# Mutating a helical minibinder against a Jiangella DUF3168 protein

The target was a DUF3168 domain-containing protein from Jiangella, possibly just one domain of it. Its binding site combined an aspartate-rich helix, the end of another helix and the loops following them.

Target sequence: MTSVQAAFADVIDAALDDSYVVQPYPWAPDGPETGKTYVSIYRTVVTPAPNRQGARLHDLSIAVLSSISDPARADEALSDALDDVLDVLDNDPQLRGLVWSEARRTVVANYPAYEITTQVATTNNPEGS

Starting 74-residue binder: SSVEEYYAFLAKLPPMAQEMAMFLVEKYGEEGLKALVEYIKKNGEEEDDPKKLNSIVAKGLNKFRREYRKAARQ

Predicted starting complex, target first:
Amino acid sequence: MTSVQAAFADVIDAALDDSYVVQPYPWAPDGPETGKTYVSIYRTVVTPAPNRQGARLHDLSIAVLSSISDPARADEALSDALDDVLDVLDNDPQLRGLVWSEARRTVVANYPAYEITTQVATTNNPEGS
Amino acid sequence: SSVEEYYAFLAKLPPMAQEMAMFLVEKYGEEGLKALVEYIKKNGEEEDDPKKLNSIVAKGLNKFRREYRKAARQ
Repeated sequence: MTSVQAAFADVIDAALDDSYVVQPYPWAPDGPETGKTYVSIYRTVVTPAPNRQGARLHDLSIAVLSSISDPARADEALSDALDDVLDVLDNDPQLRGLVWSEARRTVVANYPAYEITTQVATTNNPEGS
Repeated sequence: SSVEEYYAFLAKLPPMAQEMAMFLVEKYGEEGLKALVEYIKKNGEEEDDPKKLNSIVAKGLNKFRREYRKAARQ
């Protein structure tokens, strides 16, 4: 049984190389490994979809954070990581219903990060799509 | 390898992998096609599991896009 965010995390993880750690819940590492980029995807808001009975809109946040402490190096690495993740969201047909609207620079657990705001619609019945 | 051979190679991939590859070809043309096929040959080793093949293709696409972005910054 796989949640909406866990299913999308699996697809994102499969598209990214081994330098990424992808988790389907909000978290930050206690002791991040050097050279790793941490990606969490989690649900933040659920609303009924307008004009579609039984459909729900899920707002998912994708947090991309860098383990690098040097601000200049962290900024470059984080920018590259954001572009990798956005390219996955834009180009993987398994994610076509997951629409991102903005990526905002922030701080997560004292690490530099981007948060990507996404939305996906689901119904009570769709199988495996 | 000729372009025809690269397209024949794509046709043997699982449907989702084919769809991902065609997005790359539409956007990046034959350079993308060649780079992707060579990546899959090197990393796929006649892999038959569709989920593993889809992951290999997705990783190859991301690698090509990353390299393309970095080249464009120069």

Binder helix 4 laid Arg65, Arg66, Arg69, Lys70 and Arg73 along the target's Asp80, Asp83, Asp84 and Asp87, while its Ser55, Ala58, Lys59 and Asn62 met target Ala14 to Leu16. Binder helix 2 covered the target's stretch from Asn91 to Arg96.

All structures and binding changes here were computed, and none was observed experimentally. A script chose the binder mutations, and each mutant was compared with the parent sequence, meaning the best design up to that point.

## Ala58Val and Arg69Lys

Relative to the parent sequence, Ala58Val with Arg69Lys weakened the predicted association. Ala58 had rested against target Ala15, and Arg69 had formed salt bridges with target Asp83, Asp84 and Asp87. The mutant could not be placed reliably. Lysine keeps the charge but may span several carboxylates less well, although the valine could also have been responsible.

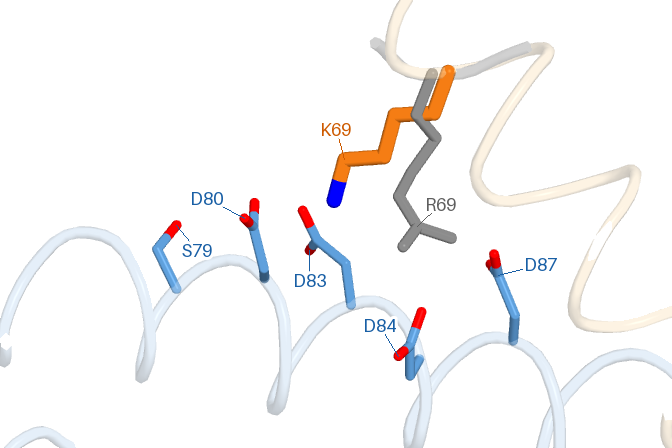
Arg69Lys overlaid on the parent pose near target Asp83, Asp84 and Asp87, with the old side chain gray, the new one orange and target residues blue. Here and below, any dashes link polar atoms that lie close in one sampled model; only those that persist from model to model count as bonds in the text.

## Arg65Lys and Arg73Glu

The Arg65Lys/Arg73Glu mutant's computed affinity seemed lower than the parent's, and its position was uncertain. Arg65 had lain against target Asp87 and Asn91, while Arg73 had paired with target Asp80 and Asp83. Glutamate would plausibly repel those aspartates, but its effect was not isolated.

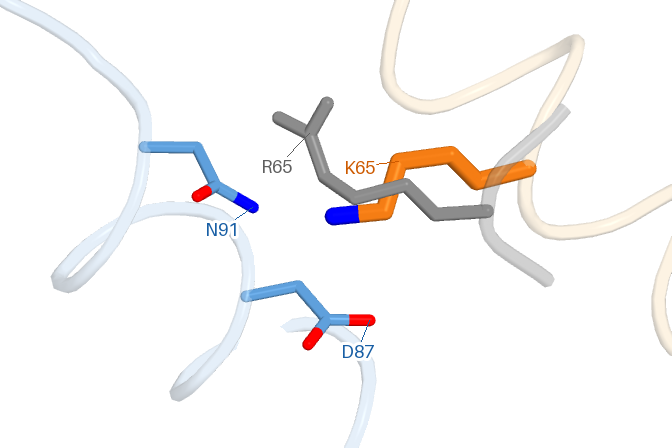
Arg65Lys beside target Asp87 and Asn91.

## Lys59Val and Arg69Val

Upon mutation to Val59 and Val69 (Lys59Val, Arg69Val), the complex was predicted to form less readily. No dependable binding geometry emerged. Short, uncharged valines may have replaced neither Lys59's contact with target Ala15 and Leu16 nor Arg69's salt bridges.

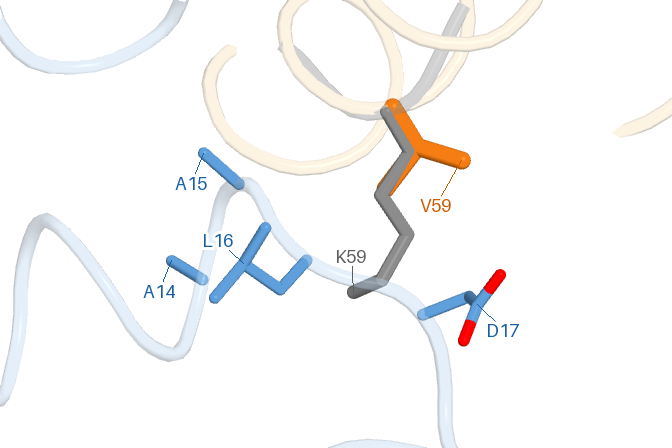
Lys59Val overlaid on the parent pose near target Ala14 to Asp17.

## Arg69Val

Applied alone, Arg69Val was predicted to be detrimental to binding. This mutant also lacked a trustworthy placement, suggesting that Arg69's bridges to the target's aspartates helped anchor helix 4.

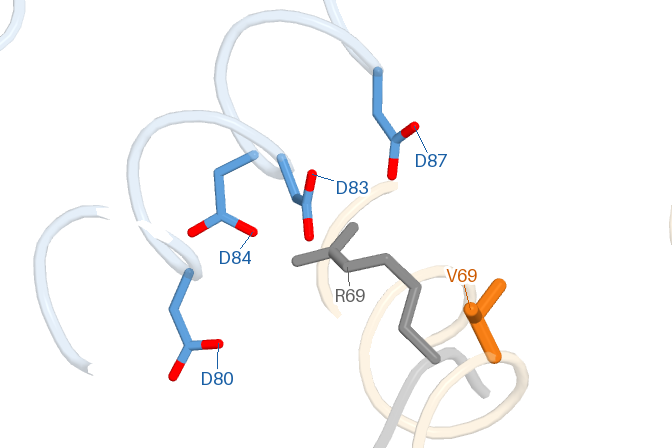
Arg69Val overlaid on the parent pose near target Asp80, Asp83, Asp84 and Asp87.

## Glu19Asp and Arg69Lys

With Glu19Asp and Arg69Lys, modelled binding weakened and the arrangement became uncertain. Glu19, on helix 2, had touched target Pro93 and paired with target Arg96. Both mutations preserved charge, so reach or shape probably mattered at one or both positions.

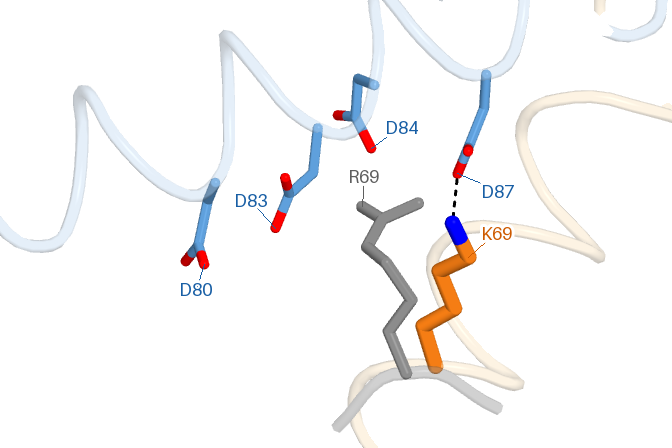
Arg69Lys facing target Asp80, Asp83, Asp84 and Asp87.

## Arg73His

Compared with the parent sequence, Arg73His weakened the predicted association and left the binding mode unresolved. Histidine is shorter and mostly neutral, so it likely could not maintain the salt bridges to target Asp80 and Asp83.

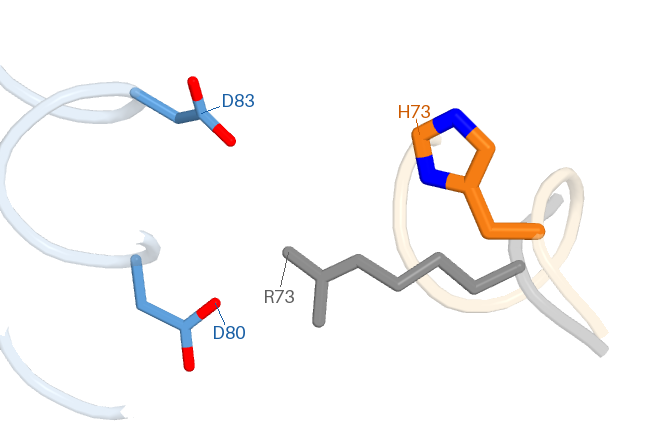
Arg73His overlaid on the parent pose near target Asp80 and Asp83.

## Phe23Ile and Ala58Met

The Phe23Ile/Ala58Met mutant's predicted affinity appeared about the same as the parent's. On helix 2, Ile23 lost phenylalanine's contact with target Asn91. Met58 still touched target Ala15 and also reached Asp87, Val88 and Asn91, while binder Arg65 traded its Asn91 contact for a salt bridge to Asp87. Gains and losses may have cancelled, and neither mutation was kept.

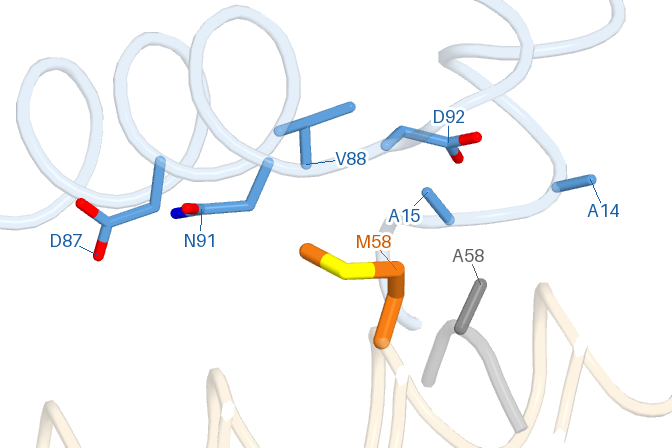
Ala58Met among target Ala15, Asp87, Val88 and Asn91.

## Phe23Trp and Ser55Arg

Upon introducing Phe23Trp and Ser55Arg, the modelled complex formed less readily, with no clear orientation. Ser55 had nestled against target Ala14 and hydrogen-bonded to its backbone. Extra bulk there, or at position 23 beside target Asn91, may have fitted poorly.

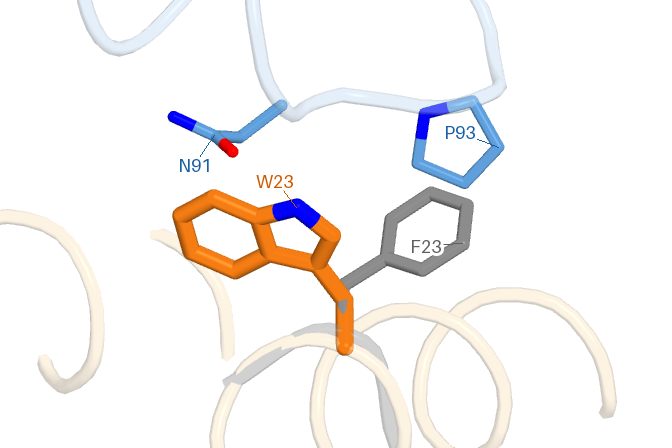
Phe23Trp overlaid on the parent pose near target Asn91 and Pro93.

## Phe23Asn

In this binder, Phe23Asn was predicted to be highly beneficial for binding, and the mutant became the parent sequence. Phenylalanine had leaned on target Asn91, whereas asparagine made no persistent target contact, so the contacts do not explain the gain. Perhaps a smaller, polar side chain suited this polar edge better than an aromatic ring.

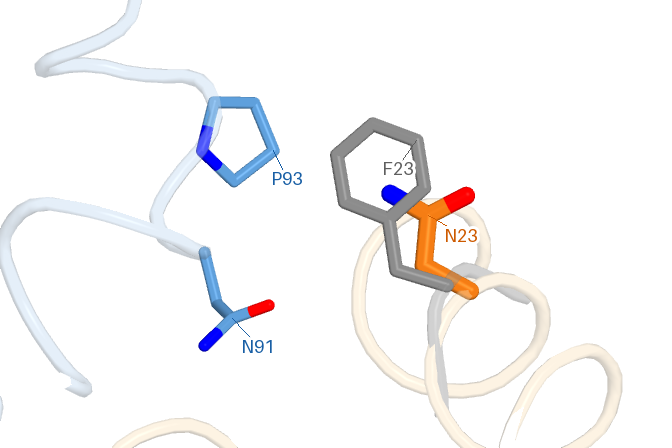
Phe23Asn near target Asn91 and Pro93.

## Tyr6Lys and Leu61Ala

With Tyr6Lys and Leu61Ala, predicted binding improved, and both joined Phe23Asn in the parent sequence. Neither position, on helices 1 and 4 respectively, consistently touched the target before or after. Elsewhere, binder Asn62 moved its hydrogen bond from the backbone of target Asp84 back to that of Ala15, its partner in the starting design. Binder Lys27 lost a hydrogen bond to target Asn91, and Arg66 lost a salt bridge to target Asp17. The benefit was presumably indirect, perhaps through helix packing, and cannot be assigned to either mutation.

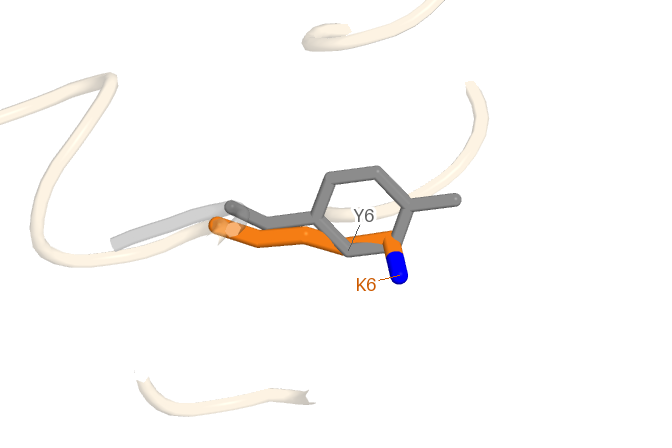
Tyr6Lys, with no target residue near enough to draw.

## Lys52Arg and Ala58Asn

Relative to the updated parent, Lys52Arg with Ala58Asn greatly weakened the computed association. Position 52, on helix 4, made no lasting target contact in either form. Asn58 stayed against target Ala15 and added a hydrogen bond to Asp92. Binder Asn23 bonded to the backbone of target Asn91, and Arg66 regained target Asp17. However, Ser55 lost its packing against target Ala14, as did Lys59 against Ala15 and Leu16. That close fit may have been worth more than the added polar bonds.

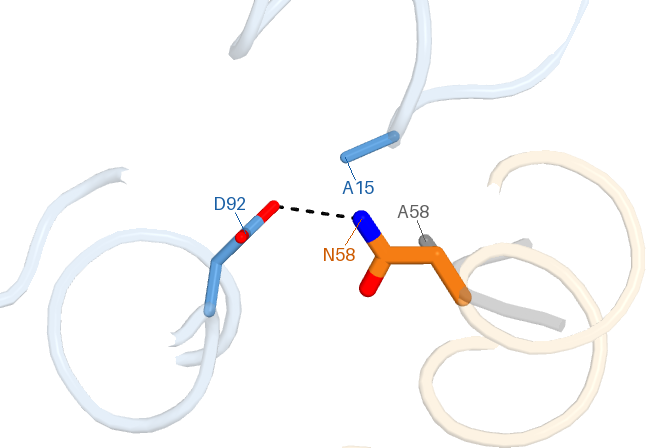
Ala58Asn beside target Ala15 and Asp92.

## Ser55Asp and Arg69Gln

The Ser55Asp/Arg69Gln mutant's predicted affinity looked far lower than the parent's, and no credible docking emerged. Glutamine cannot form Arg69's salt bridges, while aspartate replaced the serine hydroxyl near target Ala14 with a negative charge. Either could have hurt against this acidic site.

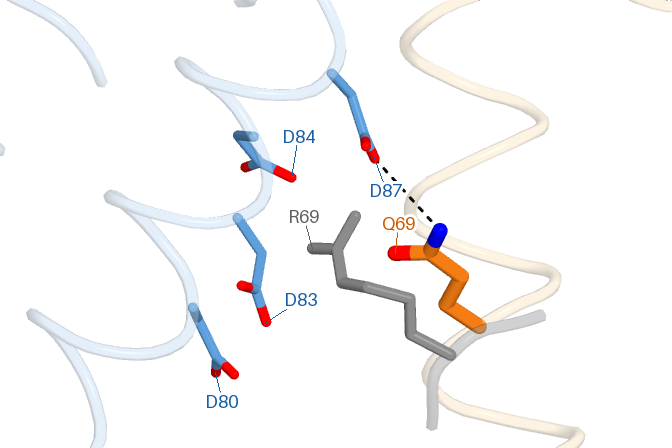
Arg69Gln facing target Asp80, Asp83, Asp84 and Asp87.

## Asn62Trp

After Asn62Trp, the complex was expected to form less readily. Tryptophan exchanged the backbone hydrogen bond to target Ala15 for one to Asp84 and spread across target Leu16, Asp17, Asp84, Asp87 and Val88. Binder Arg65 and Arg73 gained salt bridges, but Ser55 lost its hold on target Ala14, and Ala58 left Ala15. The large ring may have levered that end of helix 4 away.

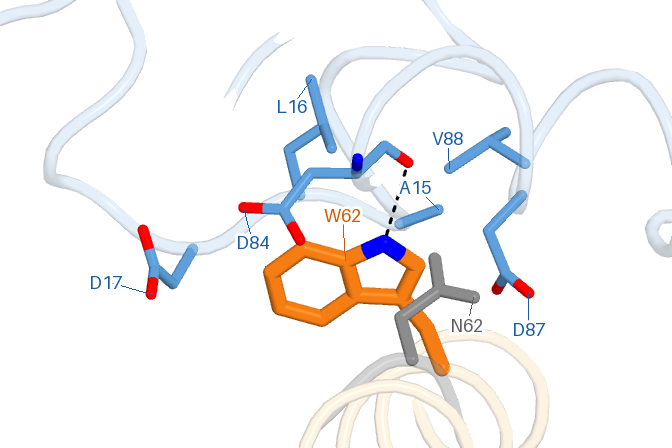
Asn62Trp among target Ala15, Leu16, Asp17, Asp84, Asp87 and Val88.

## Lys59Ala and Arg65Asn

Applied together, Lys59Ala and Arg65Asn were predicted to be very detrimental to binding. The binder's placement became doubtful. Lys59 had covered target Ala14 to Leu16, and Arg65 had met target Asp87 and Asn91. Both mutations removed length and positive charge, so either may have contributed.

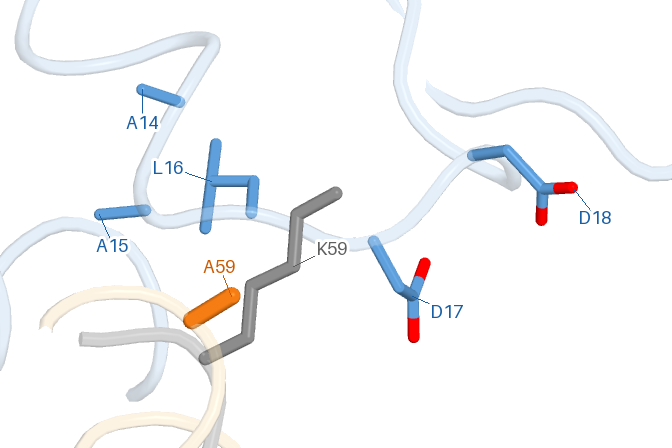
Lys59Ala near target Ala14 to Asp18.

## Lys59Phe and Asn62Met

With Lys59Phe and Asn62Met, computed binding weakened. Phe59 touched target Leu16 and Asp17 but no longer Ala14 or Ala15. Met62 swapped the hydrogen bond to target Ala15 for packing against Asp84, Asp87 and Val88. Binder Ser55 also let go of target Ala14, and Lys70 of target Asp80. The new hydrophobic contacts apparently did not repay those losses.

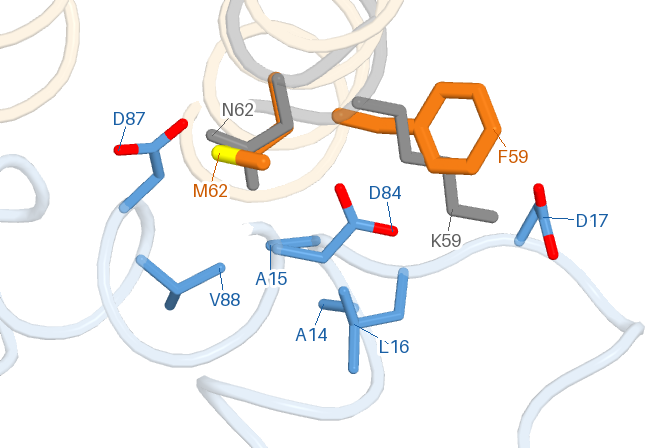
Lys59Phe and Asn62Met near target Ala14 to Asp17, Asp84, Asp87 and Val88.

## Arg65His

Against the parent sequence, Arg65His sharply weakened the predicted association. Histidine still touched target Asp87 and Asn91 and even added a hydrogen bond to Asn91, so the contacts alone do not account for the drop. Loss of positive charge beside the acidic helix is a reasonable guess.

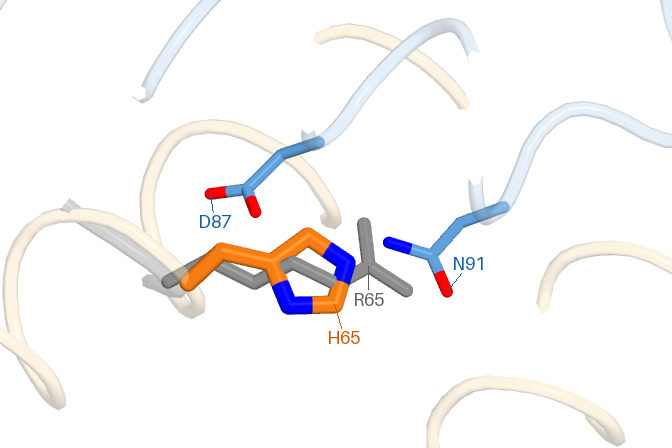
Arg65His beside target Asp87 and Asn91.

## Ser55Met and Lys70Arg

The Ser55Met/Lys70Arg mutant's modelled affinity seemed much lower than the parent's. Arg70 preserved the salt bridge to target Asp80, and binder Arg66 regained target Asp17. Met55 still touched target Ala14 but lost the backbone hydrogen bond, while binder Lys59 slipped off target Ala15 and Leu16. This points toward the methionine, although it was not tested alone.

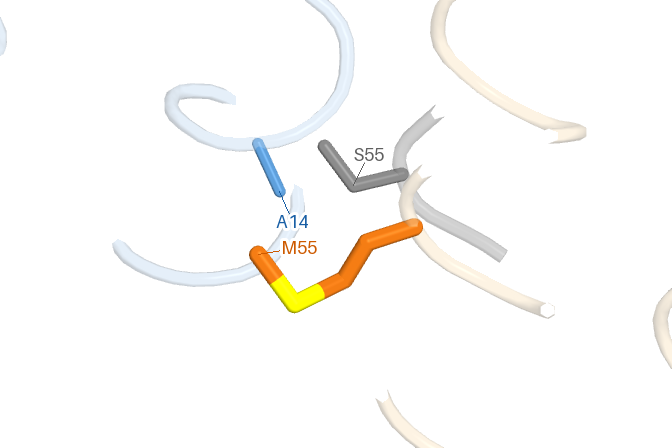
Ser55Met beside target Ala14.

## The final design and what the target favored

The best design carried Tyr6Lys, Phe23Asn and Leu61Ala. It was predicted to bind far better than the starting binder, with a confidently modelled interface.

Final sequence: SSVEEKYAFLAKLPPMAQEMAMNLVEKYGEEGLKALVEYIKKNGEEEDDPKKLNSIVAKGANKFRREYRKAARQ

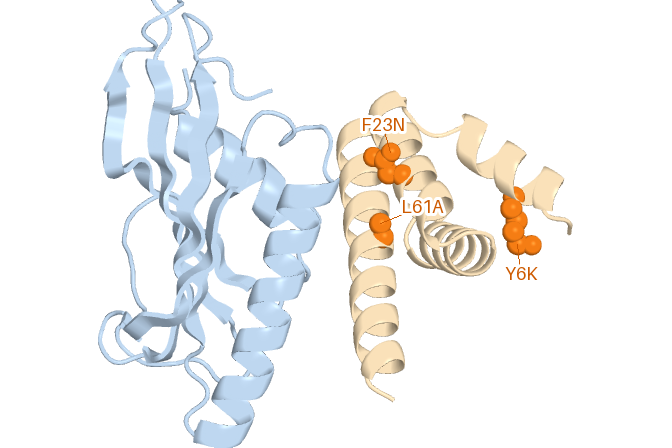
The final complex, with the target pale blue, the binder pale orange and the side chains from Tyr6Lys, Phe23Asn and Leu61Ala as orange spheres.

The predictions favored long, positive side chains at binder positions 65, 66, 69, 70 and 73, facing the target's aspartates. Single mutants supported arginine at 65, 69 and 73, where shorter, uncharged replacements fared worse. Near target Ala14 to Leu16, the preferred set was hydrogen-bonding Ser55 and Asn62, small Ala58 and long Lys59, although Met58 was tolerated alongside Ile23. Mutants that loosened this patch lost predicted affinity even when they added contacts elsewhere, so bulk at 55 and 62 looked best avoided.

On helix 2, Met16 and Met20, neither of them varied, supplied hydrophobic contact with target Pro93, while acidic Glu19 paired with target Arg96. Beyond these direct contacts, the predictions favored the Lys6/Ala61 pair and a small, polar asparagine at 23 in place of an aromatic ring.